Designing a minibinder against a bacterial GNAT family acetyltransferase

The target is a bacterial acetyltransferase (GNAT) family protein: MTSVDVHYLQILSLATLKSKALPEKYQDRVQLIEAQRPQPELNRYLYAAVGGDWYWTDRLSWSYQQWLDAISGPNHRTFICYLDGTPAGYFELHKHPQADVEISYFGLLPDAYGLGLGGWLLTRCIQEAFDWGASKVWVHTCTLDHPAAMANYKARGMWHYHTEKEQRDTSQPSPGPWQGANRPRIEPPAR

The starting binder: MFEGMTPEQFERLLDRLVERIDELEDAGRYREALALARFYMAALAAYDELAERIGYVQRLRRPR

Predicted complex (target, then binder):
């Protein structure tokens, strides 16, 4: 119902990565860990928790097998950022033919917004993709995503190379991670 | 609207906004960074509309 722009960004080597360090106050409190066994429940939880406010909705109706197919095999990797032992963000990488690596999903959980973790996590995401043998790393993001996403990608040295238009149903608010778990909205009392 | 700006001036503004957002995050000024990120996305939309209207072709450019 609403036309949105989908922007595509890429980076071709670590030489142009504009790294951002982990803030010193988190050095002993943050871990980045790869999920090495496929668990659809884990990826669906992260997808819903990270994307619930940003219209990440296409996969919410997937069956267990659809999730399993998407996250299994040698061309998929999932990494989870923990702060104080608790998930704070994650990213998924997908290797396409010719070692073209896509950042399939990237983001922070809402509890971790505003802590200065986004730039570092994206730095690690790009590093992991190239360490995996990427010939290039790319991502797409739309205007319904977190408003800082585009700026973060560009601040790390990715550049915009393509835009597509897409129709999205925005007649309802983004559904949140599950029924009853939407972040509180600040609304006036009943009018 | 950014009346009177050329596409190239617009591109420089967008680049400066990216840098400023990053600086605000480094300084711990996260509400300001978020507000500026929202402005950045609005400015980017305005730039895309202008470029399409006048037939400006953005040159793809890798960072050095």
């Amino acid at each position: 119902m609403t036309s949105v722009d989908v922007h595509y960004l890429q980076i071709l080597s670590l030489a142009t990565l504009k790294s951002k360090a982990l803030p010193e106050k988190y050095q002993d409190r943050v871990q980045l860990i790869e999920a090495q066994r496929p668990q659809p429940e884990l990826n669906r939880y992260l997808y819903a928790a990270v994307g619930g406010d940003w219209y990440w909705t296409d996969r919410l109706s997937w069956s267990y097998q659809q999730w399993l197919d998407a996250i299994s095999g040698p061309n998929h990797r999932t990494f989870i950022c923990y702060l104080d032992g608790t998930p704070a963000g994650y990213f998924e990488l997908h290797k396409h033919p010719q070692a073209d690596v896509e950042i399939s999903y990237f983001g922070l959980l809402p509890d971790a917004y505003g802590l200065g973790l986004g730039g570092w996590l994206l730095t690690r995401c790009i590093q992991e993709a190239f360490d995996w043998g990427a010939s290039k790393v790319w991502v797409h993001t739309c205007t319904l995503d977190h408003p800082a996403a585009m700026a973060n990608y560009k601040a790390r040295g990715m550049w915009h190379y393509h835009t597509e238009k897409e129709q999205r149903d925005t007649s309802q608010p983004s559904p949140g991670p599950w029924q009853g778990a939407n972040r509180p909205r600040i609304e006036p009392p009943a009018r | 609207m950014f009346e009177g700006m050329t596409p190239e001036q617009f591109e420089r503004l967008l680049d400066r906004l990216v840098e400023r957002i990053d600086e605000l995050e480094d300084a711990g000024r996260y509400r300001e960074a978020l507000a500026l990120a929202r402005f950045y996305m609005a400015a980017l939309a305005a730039y895309d509309e202008l470029a399409e209207r006048i037939g400006y072709v953005q040159r793809l450019r890798r960072p050095r």

All structures and binding effects here are computed predictions, not measurements.

The first mutant is R61K, and binding is expected to stay about level with the starting design. Binder R61 only brushes target W159, and lysine brushes W159 and H160. Swapping one loosely engaged positive side chain for another seems to matter little, so the starting design remains the running best.

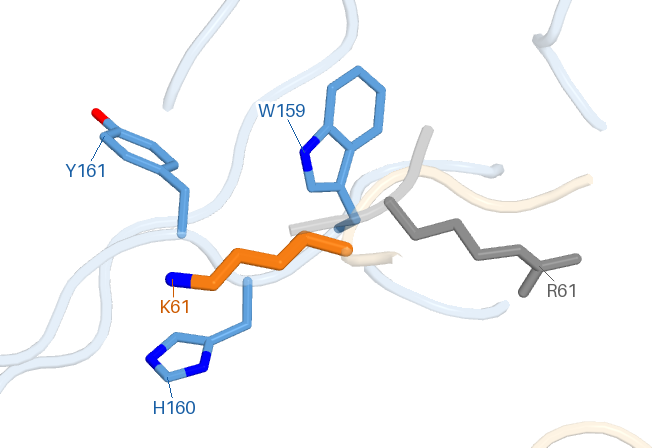
R61K near target W159, H160 and Y161, with the old side chain gray, the new one orange and target residues blue. Throughout, dashed lines are the polar contacts of just the one model drawn; the discussion ignores those that don't recur across predictions.

The combination D26E, R38A, R62M and P63R gives a predicted loss of affinity. In binder helix 1, the longer E26 still touches target K20 but loses the salt bridge, and the E25 bridge goes too. A38 no longer reaches target P147, and the new tail residues only graze target W159. The whole binder shifts, so no single change can be blamed.

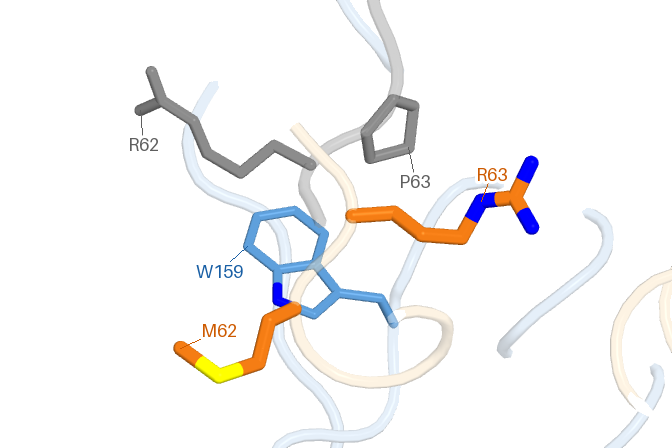
P63R and R62M near target W159, with the old binder laid onto the new pose.

Assuming the binder acquires Y30K, Y40L, L60I and R62Q, the modelled complex is less stable. Binder Y30, in helix 2, lies along the target loop G114 to G116 and hydrogen bonds to its backbone, whereas lysine keeps only the G114 contact. I60 lets go of target Y161, while L40 and Q62 keep their predecessors' partners. Weaker hold on the glycine-rich loop may contribute.

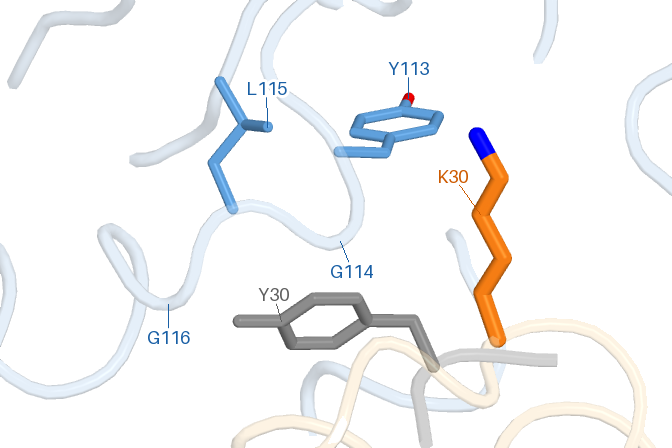
Y30K beside target Y113, G114, L115 and G116.

Basically, V18K pushes predicted binding sharply downward. Binder V18 sits in helix 1 against target A151, K154 and A155, and with lysine there the binder has no reliable placement. A long, positive side chain probably fits badly against two alanines and another lysine.

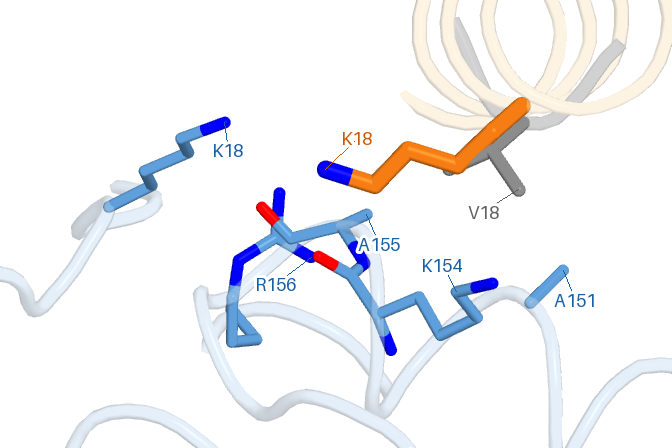
V18K laid onto the earlier pose, near target K18, A151, K154, A155 and R156.

With V18L, R38Y, Y40L and L60F together, binding is expected to fall far below the running best. Binder L18 loses target A155, L40 loses target M150, and F60 makes only glancing contacts. Y38 reaches out to target I186, P188 and P189, but the binder shifts, and that extra surface apparently cannot make up for a looser fit on the target helix.

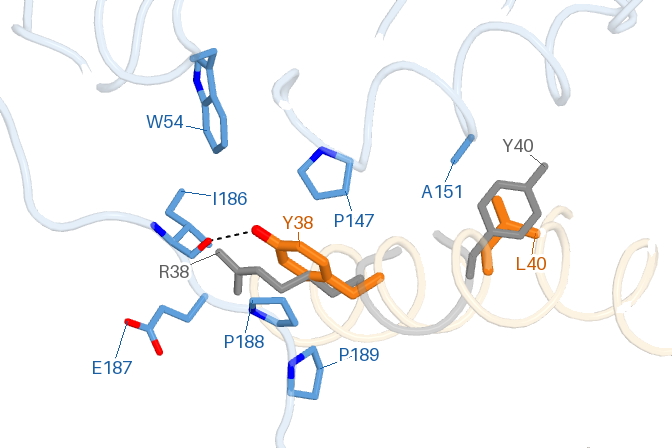
R38Y and Y40L with target P147, A151, I186, P188 and P189.

For E25R, D26S, Y30Q and L44A, the prediction is a large affinity loss. No dependable complex emerges. The changes remove the binder's E25 and D26 salt bridges to target K20, put a positive charge nearby, take the ring off the G114 loop and shorten a side chain that rests on target M150. Any of these could hurt.

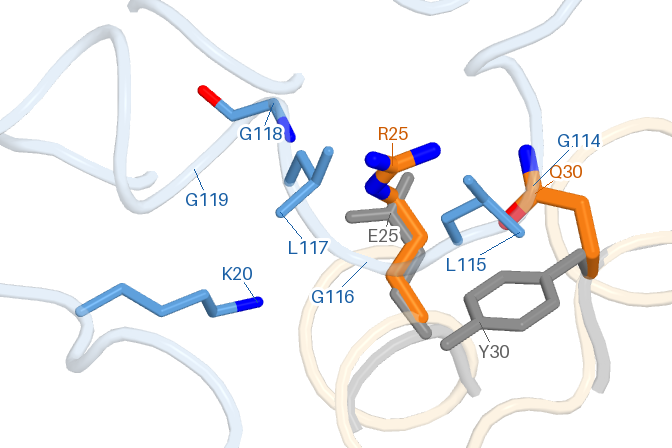
E25R and Y30Q laid onto the earlier pose, near target K20 and G114 to G119.

If the binder takes on A37D, the complex is predicted to be much less stable. Binder A37 in helix 2 rests directly on target A148, and the mutant has no convincing docked position. Such a close, nonpolar contact likely offers neither room nor a partner for a carboxylate.

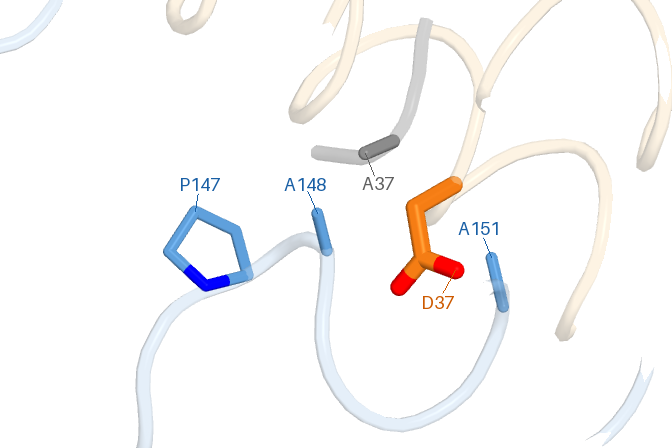
A37D facing target P147, A148 and A151.

Together, I21Y, D22W, M41F and D48H drive modelled binding steeply down. The binder's position becomes uncertain. D22 had formed salt bridges with target K20 and R156, which tryptophan cannot do, and new rings at 21 and 41 may crowd the target around A151 and M150. Any benefit from removing the binder's D48 charge near target D5 is hidden.

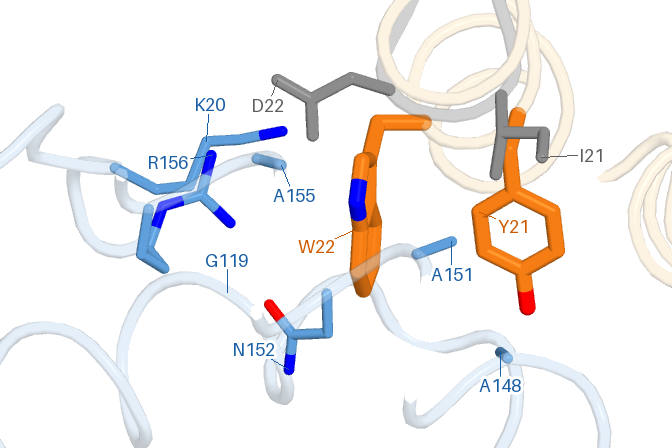
D22W and I21Y near target K20, A151, A155 and R156.

Once M41I is in place, binding is expected to drop far below the running best. Binder M41 spans target P147 and M150, but isoleucine reaches only P147. The shorter, branched side chain presumably cannot stretch across this patch as flexible methionine does.

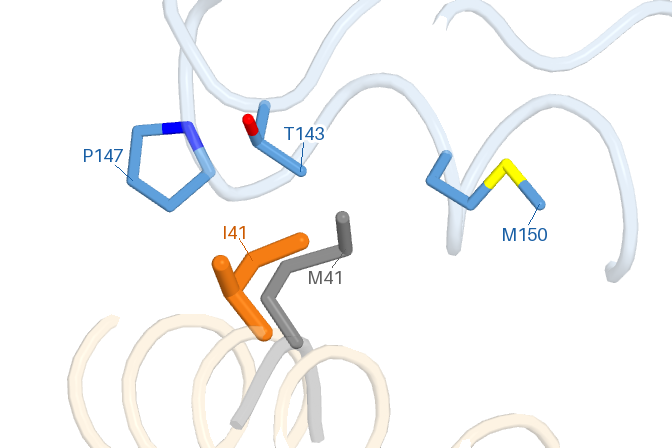
M41I with target T143, P147 and M150.

Y40I comes with a large predicted loss of affinity. Binder Y40 covers target M150 and A151, while isoleucine makes no lasting contact, and the Y30 hydrogen bond to target L115 also goes. Binder E11 and D15 gain salt bridges to target K154, but these do not appear to replace the lost nonpolar contact.

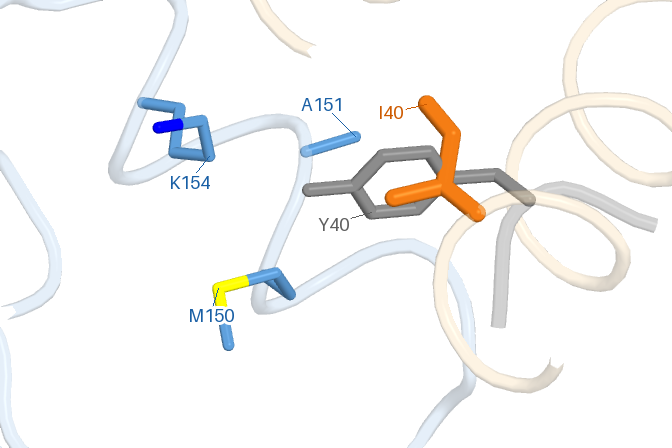
Y40I with target M150, A151 and K154.

Given D22K and E25D, the modelled complex is far less stable. No binding mode can be trusted. Binder D22 had paired with target K20 and R156, and E25 with K20. Putting a lysine between positive partners is the likelier problem, although the shorter acid at 25 is not tested separately.

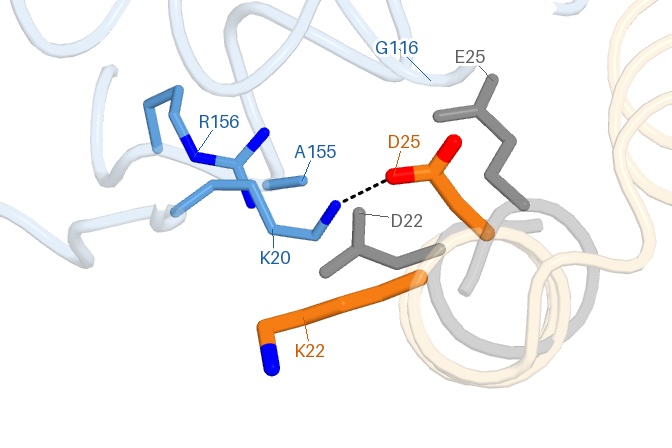
D22K and E25D near target K20, G116, A155 and R156.

Basically, D48L with R61N pushes predicted binding upward. Binder D48, in helix 2, sat close to the like-charged target D5, and leucine removes that charge and leans on target H160. N61 only skims target K154, W159 and H160. Relief of repulsion is a plausible explanation, though neither change is isolated. The gain comes despite losing the Y30 hydrogen bond to target L115 and the L60 contact with target Y161. Both changes carry forward into the new running best.

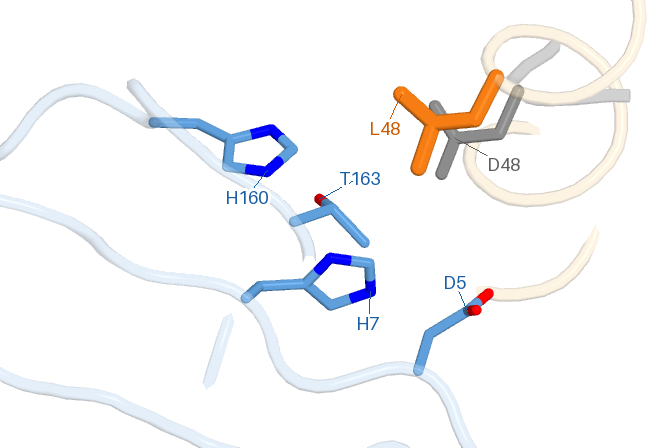
D48L among target D5, H7, H160 and T163.

Adding L60D is expected to increase binding relative to that running best. Binder L60, in the tail, now has no stable partner, whereas aspartate forms a salt bridge with target K154 and lies against W159. Its neighbour N61 gains hydrogen bonds to target W159 and the H160 backbone, plus contact with Y161. The acid seems to anchor the tail along this strand, outweighing some contacts lost by the helices. D60 is kept.

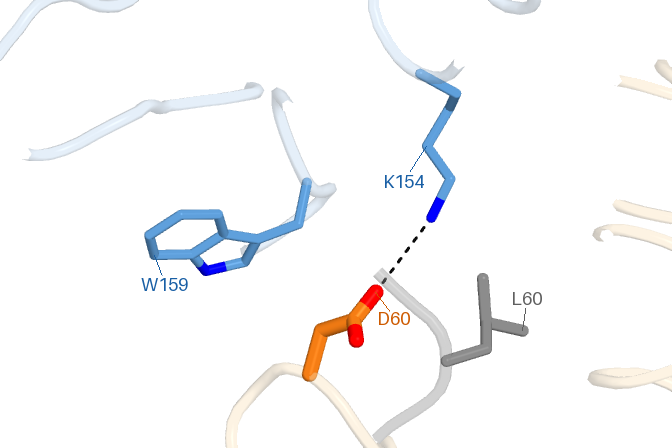
L60D with target K154 and W159, the old binder laid onto the new pose.

The set D22A, D26E, R38M and Q58F yields a large predicted affinity loss. Binder A22 gives up the bridges to target K20 and R156, and E26 again fails to bridge to K20. F58 trades a hydrogen bond to target H160 for nonpolar contact with H160 and Y161, and M38 extends to target P188 and P189. The added surface seems a poor exchange for the charge pairs.

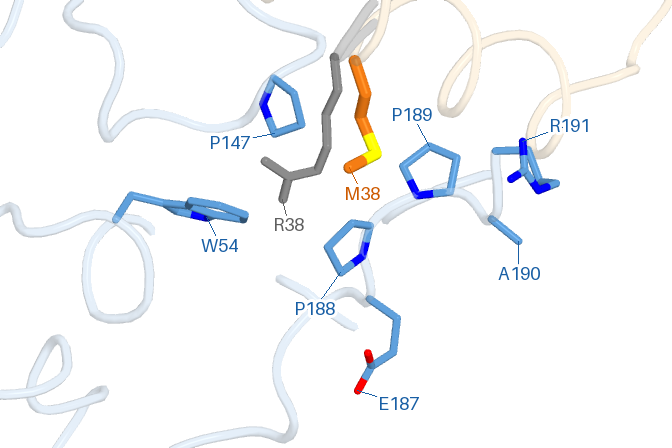
R38M near target W54, P147, P188 and P189.

Assuming the binder gains G28Y, Y30H, L34F and A35M, the predicted complex is more stable. Binder G28, between the helices, only grazed target G114, while tyrosine reaches target K25 and L115. F34 extends the leucine's contact with target P147 to W54 and H146. H30 stays on target Y113 and G114 but lacks the hydrogen bond to H146 that Y30 had acquired, and M35 has no steady partner. The rings at 28 and 34 plausibly fill unused space, though the credit cannot be divided. All four changes join the running best.

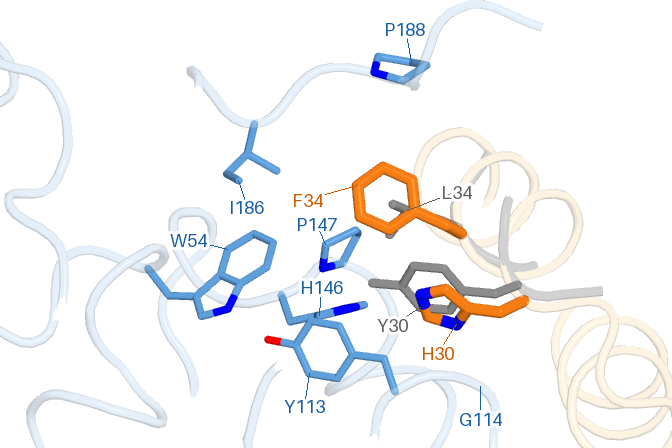
Y30H and L34F with target W54, Y113, G114, H146 and P147.

I21K plus E25A sends predicted binding sharply lower. The binder no longer docks with any certainty. By now binder E25 only skims target G114 and G116, while I21 sits on target A151, so a charge forced onto that nonpolar spot is the more likely cause.

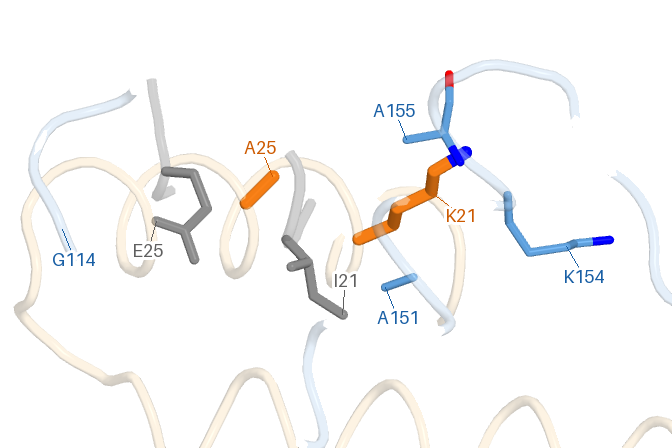
I21K and E25A laid onto the earlier pose, near target G114, A151, K154 and A155.

With M35W, R38M, Y40I and Q58L, binding is expected to decrease greatly. The model cannot settle on a placement. The changes remove the binder's Y40 ring from target M150 and A151 and the Q58 hydrogen bond to target H160, and alter the side chain on target P147. Y40I was very costly alone and may be enough to explain this.

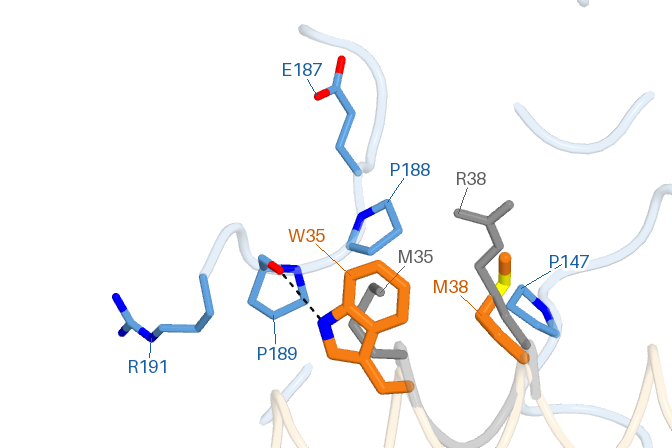
M35W and R38M near target P147, E187, P188, P189 and R191.

The best design overall carries G28Y, Y30H, L34F, A35M, D48L, L60D and R61N. It has a confidently modelled interface and is predicted to bind far better than the start: MFEGMTPEQFERLLDRLVERIDELEDAYRHREAFMLARFYMAALAAYLELAERIGYVQRDNRPR

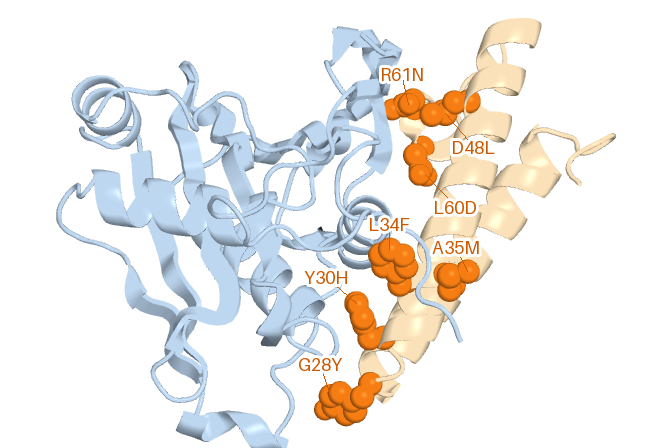
The final complex, with the target pale blue, the binder pale orange and the side chains that differ from the start as orange spheres.

The predictions favor a close nonpolar fit along the target from P147 to A155. That means compact valine at binder 18, isoleucine at 21, alanine at 37, tyrosine at 40, and methionine at 41 with L44 beside it on target M150. Single changes argue against lysine at 18, aspartate at 37 and isoleucine at 40 or 41.

Around that core, they favor acids facing the target's positive residues: binder D22 with K20 and R156, D26 with K20, and D60 with K154, the last supported by a change made alone. Polar Q58 and N61 hydrogen bond to target H160, and uncharged L48 avoids placing an acid near target D5. Rings at binder 28, 30 and 34 suit the surface around target L115, Y113 and W54, though that gain comes from a combined mutant. Designs that give up the D22 salt bridges or the fit on M150 and A151 fare badly in the predictions, even when they pick up contacts elsewhere.